# Tuning a helical minibinder against Hda

The surface this binder covers on Hda, the DnaA regulatory inactivator from Betaproteobacteria, centres on a loop of small and aliphatic residues with exposed backbone. Nearby helices contribute alanine, serine, glutamine and tryptophan, and a strand supplies a histidine.

Target sequence: MKQIPLAIGPEPAPRFDNFLPGANAAALQHLRALVLPAAPVYLWGPAGSGKTHLLRALAARIQDEGQGVAWFDAADALPWTLPPGAALACIDRCERLDTDAQHAAFSLFVEAASQGVQMAAAGTLPPVDLPLRDDLRTRLAWGHVFALQPLADPETRAVLRREADRRGILLSDEVMNHLLTRFERDLSHLMRLLDRLDRFALANARPVTVPLLRQMLQEEGAGTSDTAAVATEPPAAQPAHAR

Starting binder, 71 residues: SDEERRARKAFFREVFAHVGDPNVAYSALERFNRESAGMPAEERIAALDRLAERELEEWDRTHGPRSRRRR

Computed backbone of the complex, before any changes:
């Protein structure tokens, strides 16, 4: 069965109510108000811009209404089959579809159209730049296309401070600035980094400071470097709305 | 509501089956969504039935050979 698994862990499952809109209010409003079936939706933007959160929030809404959701990811094994009675089909990470998966995705769009099933998809690139066959790019571009932006610095800073306060972590402006300038502004990454730093600080009986953060990264860098994400400029987003 | 979802799906299938282009059906639903904002659900459902007839008639009138056929 191709149902979306609910996230189990310290972070709450993605829902519309826990999405921070930032510059993405238009996409949030569209998906929140969506009455199925409607034109396909394609969300694009860098990692951490909220693409998967919004798709999963839509899926959760549809599942709460008692309707089926089919979820497809570029890494999923073929064949892709649309379950009978599905109301929504999602395709994540469209930029990573290989040739066989592109055939599957296009066939999925055709089958969904014939059955009146809602399509929603996500990728890192606008449709025109996706390394995909032309007919699939056309399907992704036809409906509503939303460019998603990561939270702006003030919004990200506010969320980070709020979460630190909620967890009892004293997060100085110095540490905050270091996190926001040296790491990708993926809110999920920053929250996981904050948790790791808090545990590291507790284990060393020391306050959270920039020197402590550097020490944590050095120790982890000697083994594996999954926290060595380079701070990147916010991606240039192009507004793209379906007509 | 479940009833409105079924009505929208029926509308989509009817228009798509007639026209063969899902974009025509999607565009019609998008227009309907804008024009029916504020209608009660029962009224929207009834309006969808009338919309299907109008969309098919408009399609036949504007697309050549079908506008020449007698019914």

Every structure and binding verdict here comes from computation, with no measurement behind it.

The binder's first helix runs past target Glu65, Gln67, Val35 and Ala113 to Gly116. Its second covers target Pro37 to Pro40, Trp142 and His144. Each variant changes the best binder so far, the incumbent, and is judged against it.

## E30W

Binder Glu30, on helix 2, rests against target His144 and hydrogen bonds to it. Introducing E30W decreases predicted affinity. The variant has no reliable placement, but a bulky indole is probably a poor substitute for a carboxylate that can accept a hydrogen bond.

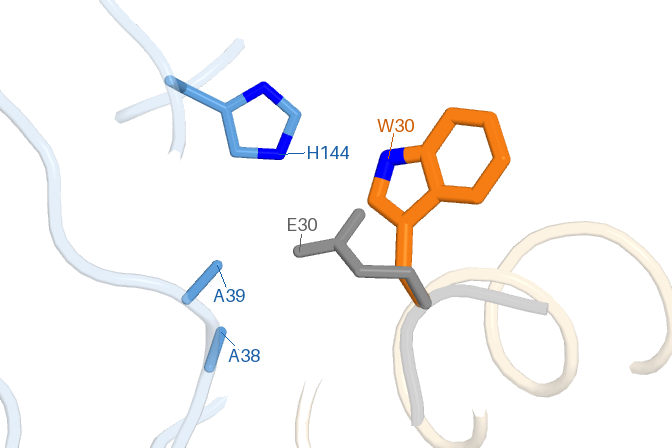
E30W, overlaid on the incumbent's pose, with the old side chain gray, the new one orange and target Ala38, Ala39 and His144 blue. Throughout, dashed lines are the polar contacts of just the one model drawn; the discussion ignores those that don't recur across predictions.

## R8K

On helix 1, binder Arg8 lies against target Val35. The computed binding call for R8K is a loss, and the complex is too uncertain to read. Since lysine keeps the charge, arginine's reach or hydrogen-bonding geometry is likely what matters.

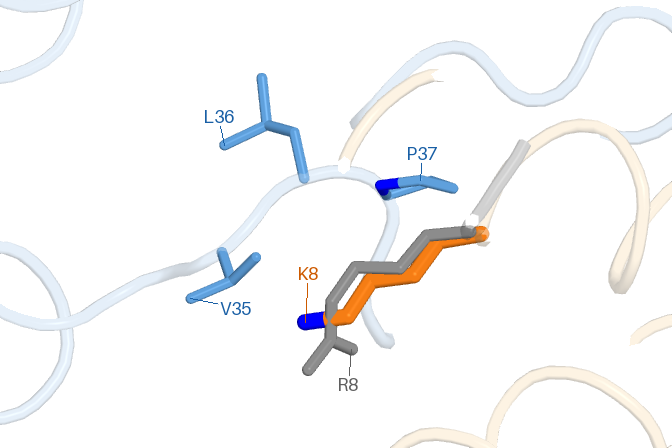
R8K, overlaid on the incumbent's pose, beside target Val35, Leu36 and Pro37.

## R8K+V19I+A52L

The same change beside target Val35 now comes with changes at binder Val19 (helix 1) and Ala52 (helix 3), neither in steady contact with Hda. This variant is predicted to lose affinity. No dependable pose emerges, and the larger hydrophobic residues apparently fail to compensate for the lysine.

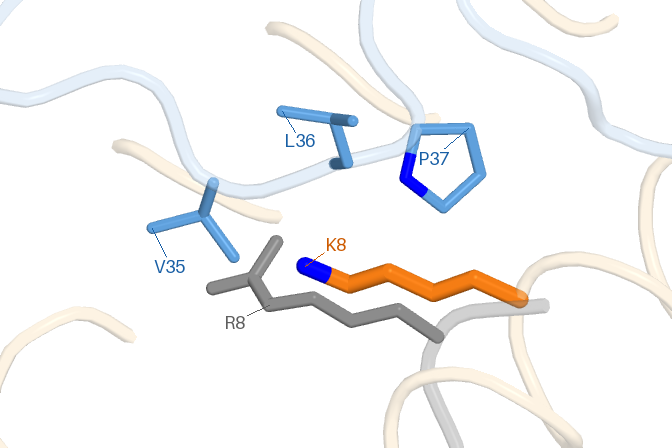
R8K with target Val35, Leu36 and Pro37.

## R5Y+N23Y+Y26Q

Binder Arg5, on helix 1, forms a salt bridge with target Glu65 and touches Gln67. On helix 2, Asn23 hydrogen bonds to target Trp142, while Tyr26 covers that tryptophan and target Ala38 to Pro40. Should the binder carry all three changes, its affinity is expected to fall. The docking is uncertain. Glutamine may be too polar for this patch, though no single change can be blamed.

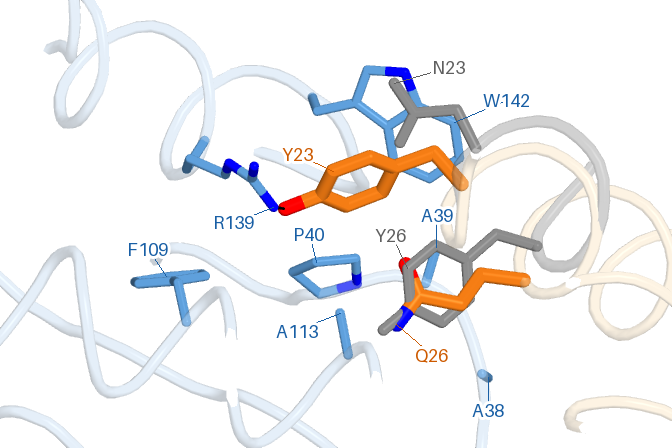
Y26Q and N23Y among target residues including Ala38, Pro40 and Trp142.

## N23S

Binder Asn23 both packs against target Trp142 and hydrogen bonds to it. Introducing N23S leaves predicted affinity about the same, so the incumbent stays. Serine keeps the packing without the hydrogen bond, suggesting that the bond contributes little.

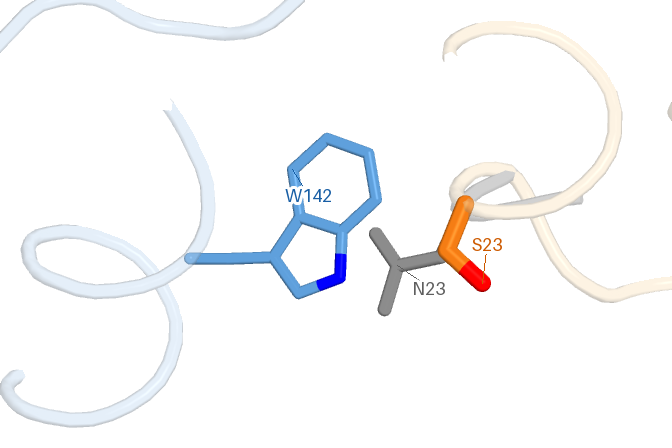
N23S next to target Trp142.

## E30M

Methionine replaces binder Glu30, the partner of target His144. The modelled call for E30M is a loss, with no trustworthy pose. Methionine is flexible and close to glutamate in size, which points to the missing carboxylate more than to bulk.

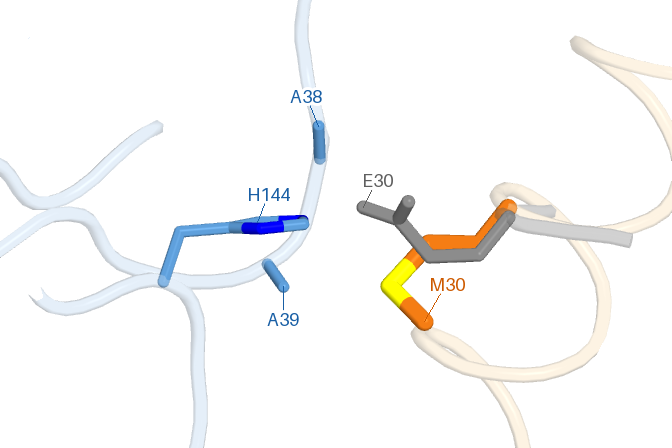
E30M with target Ala38, Ala39 and His144.

## R13Q

Binder Arg13, on helix 1, only grazes target Ser114 and Gln115. The R13Q variant is predicted to gain affinity and becomes the incumbent.

Glutamine is just as peripheral, but binder Lys9 gains a hydrogen bond to the backbone of target Gln115, and binder Pro22 now meets target Trp142. Removing a positive charge one turn from Lys9 may let it settle, although the contacts at position 13 do not themselves explain the gain.

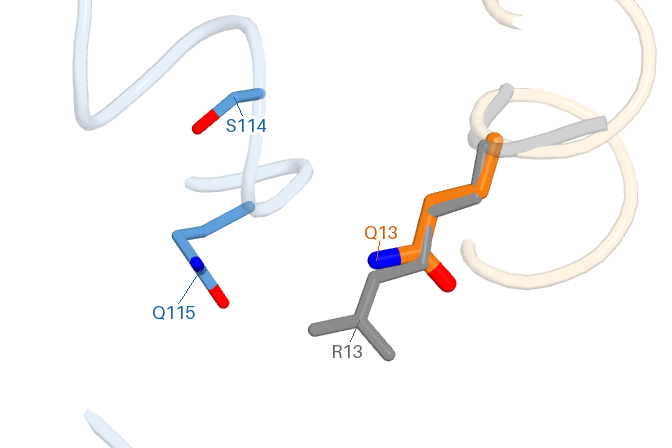
R13Q beside target Ser114 and Gln115.

## R8K+V19I+Y26F

In this incumbent, binder Arg8 hydrogen bonds to the backbone of target Val35 and Leu36. Binder Tyr26 covers target Ala38 to Pro40, and binder Val19 has no lasting contact. With these changes, predicted affinity falls sharply, and the binder cannot be placed with confidence. R8K is a suspect, having lost on its own, but removing the tyrosine hydroxyl could contribute.

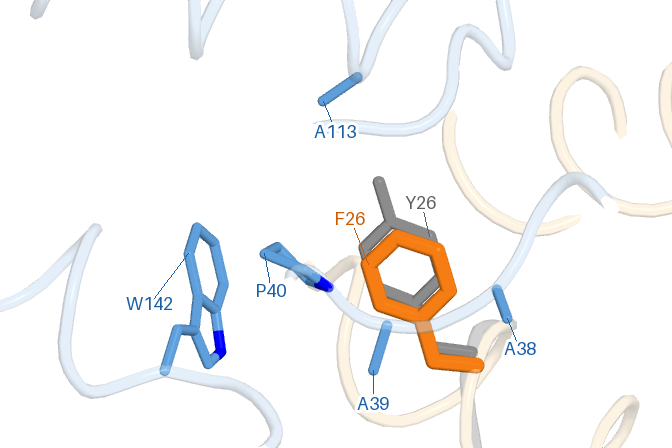
Y26F with target Ala38 to Pro40, Ala113 and Trp142.

## N23Y+L29W+E30F

Along helix 2, binder Asn23, Leu29 and Glu30 meet target Trp142, Pro37 and His144, respectively. Introducing aromatics at all three greatly decreases predicted affinity. No convincing complex forms in the model. Losing the carboxylate probably hurts again, and the rings may crowd the loop.

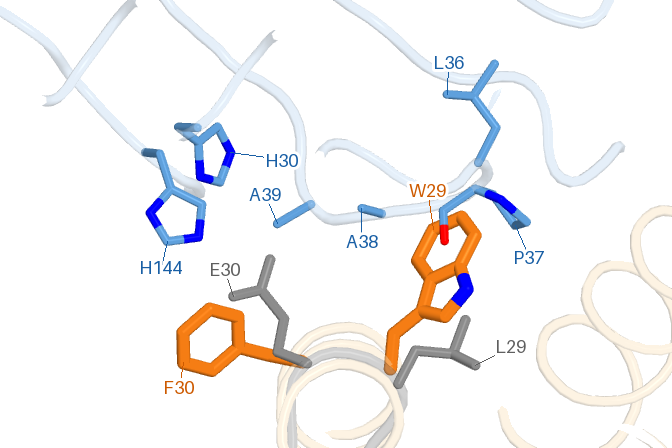
E30F and L29W, overlaid on the incumbent's pose, near target Pro37, Ala38 and His144.

## R5K+Y26R+L29A

Binder Arg5 touches target Gln67, while binder Tyr26 and Leu29 together cover target Pro37 to Pro40. The computed call for this trio is a large loss, without a reliable pose. Putting a charge on the nonpolar loop while trimming away a leucine is plausibly costly, but the effects cannot be separated.

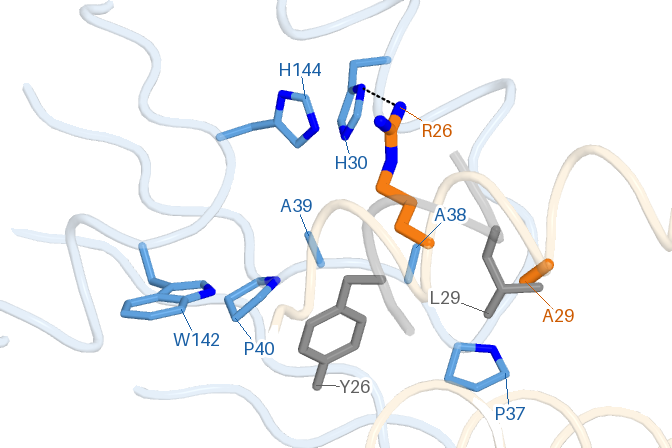
Y26R and L29A with target Pro37 to Pro40, Trp142 and His144.

## R5Y+Y26L+L56I

Binder Arg5 again starts beside target Gln67, and binder Tyr26 over target Ala38 to Pro40. Leu56, on binder helix 3, makes no steady contact. This variant is predicted to gain a great deal of affinity, and all three changes carry forward.

Binder Tyr5 spreads across target Leu36, Gln67 and Ala87, and binder Leu26 meets target Pro37, Ala38 and Trp142. Binder Ile56 stays off the interface. Elsewhere, binder Glu30 picks up target Ala38, while binder Pro22 leaves target Trp142. Broader packing at 5 and a closer fit at 26 are both plausible causes, though neither is isolated.

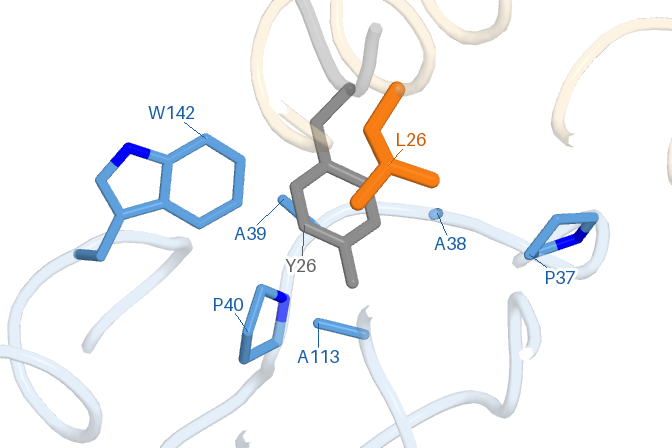
Y26L against target Pro37 to Pro40, Ala113 and Trp142.

## Y5R+L26F+E30D

These changes replace binder Tyr5 and Leu26, with the contacts just described, and shorten binder Glu30, which hydrogen bonds to target His144 and the Ala39 backbone. Should the binder carry them, its affinity is expected to drop steeply.

Binder Arg5 retains only target Gln67, binder Phe26 lies over target Ala38, Ala39, Ala113 and Trp142 but misses Pro37, and binder Asp30 scarcely reaches its partners. The ring may hold helix 2 away from the loop.

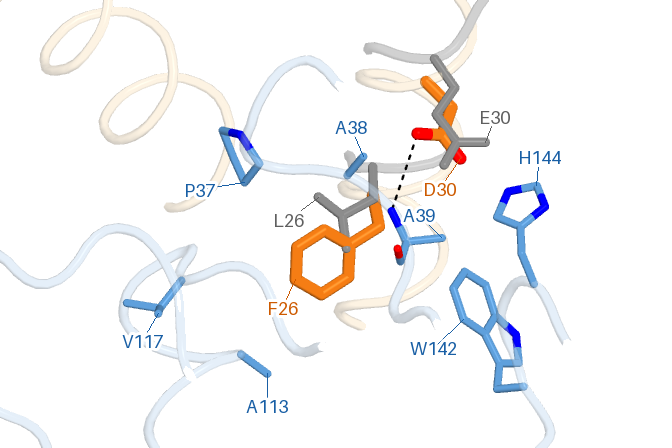
L26F and E30D among target Pro37 to Ala39, Trp142 and His144.

## E30D

Now binder Glu30, bonded to target Ala39 and His144, is shortened alone. Introducing E30D increases predicted affinity, giving a new incumbent.

Aspartate keeps those hydrogen bonds and packs against target Ala38, Ala39 and His144. Binder Arg8 adds bonds to the backbone of target Val35 and Pro37 and packs against Leu36, although binder Lys9 loses its packing against target Gly116. The shorter acid probably lets the binder sit closer to the loop. Its poor reach in the previous variant thus seems to reflect the accompanying changes.

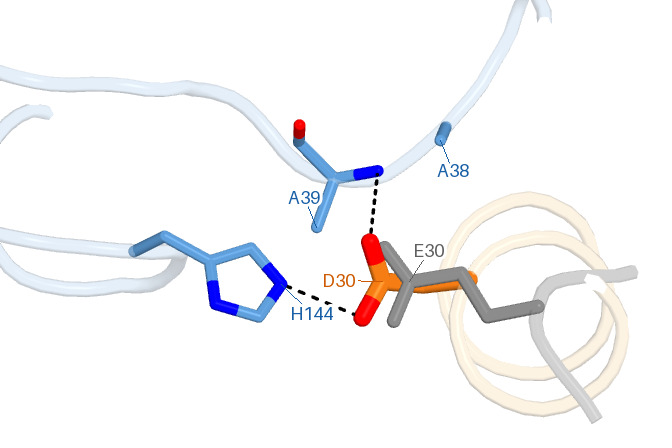
E30D with target Ala38, Ala39 and His144.

## R8K+N23D+L26F

Binder Arg8 now grips the target backbone from Val35 to Pro37. Binder Asn23 touches target Trp142, and binder Leu26 sits on target Pro37, Ala38 and Ala113. The modelled call for changing all three is a heavy loss.

The binder moves to another site, with its Lys8 on target Leu202, its Phe26 on target Ala205 to Pro207 and its Asp23 without a steady partner. This likely reflects a weakened fit at the original site.

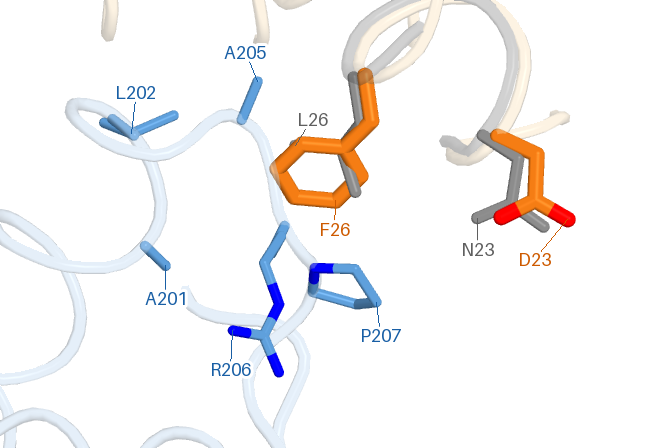
L26F and N23D, with the incumbent overlaid on the variant's pose, near target Leu202 and Ala205 to Pro207.

## L26F

Only binder Leu26 changes, over target Pro37, Ala38 and Ala113. The L26F variant is predicted to lose substantial affinity.

Phenylalanine contacts target Ala38, Ala39 and Trp142 instead. On the other helix, binder Arg8 loses its packing against target Leu36 and its bond to the Pro37 backbone, and binder Lys9 loses its bond to the target Gly116 backbone. The ring seems to disturb the seating of both helices, and may account for much of the loss in the earlier L26F combinations.

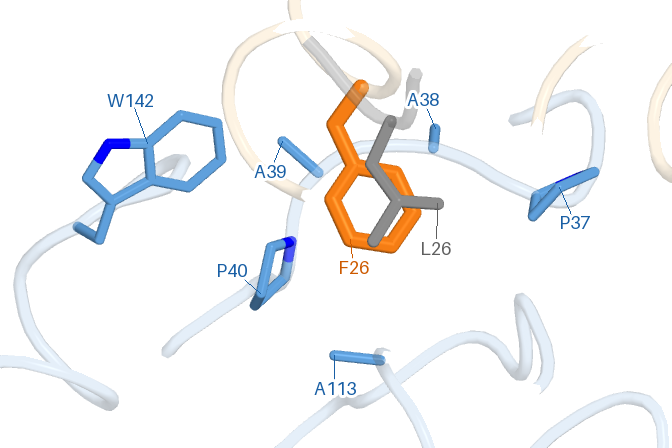
L26F beside target Pro37 to Pro40, Ala113 and Trp142.

## The resulting design

The best design carries R5Y+R13Q+Y26L+E30D+L56I. Its interface is modelled with confidence, and its predicted binding is far better than that of the starting binder.

Final sequence: SDEEYRARKAFFQEVFAHVGDPNVALSALDRFNRESAGMPAEERIAALDRLAEREIEEWDRTHGPRSRRRR

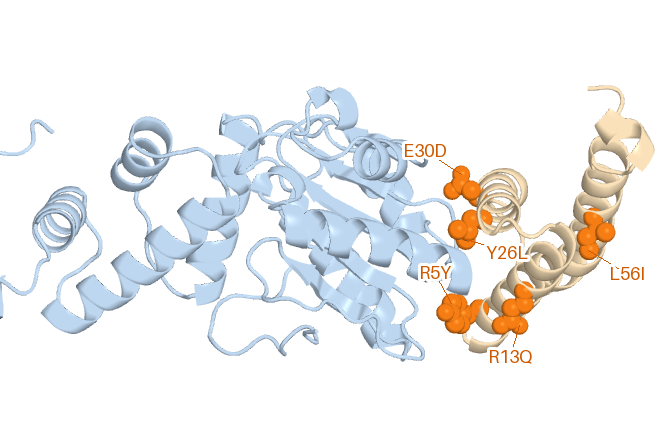
The whole final complex, with the target pale blue, the binder pale orange and side chains that differ from the start as orange spheres.

## What Hda asks of a binder

The predictions favor a close fit to the target loop from Val35 to Ala39. On the binder, that means arginine at 8 to bond with the loop's backbone, leucine at 26 against target Pro37 and Ala38, and a short acid at 30 for target Ala39 and His144. They also favor glutamine over arginine at 13. Tyrosine at 5 packs broadly, though its support comes only from combined changes.

Binder Lys9, Phe12, Phe16 and Pro22 cover target Ala113 to Gly116, and binder Leu29 and Asn33 add loop contacts, but none is varied alone. Position 23 tolerates serine. The predictions argue against lysine at 8, phenylalanine at 26 and hydrophobic replacements for the acid at 30. On this surface, keeping a residue's charge or hydrophobicity appears insufficient unless its length and shape also fit.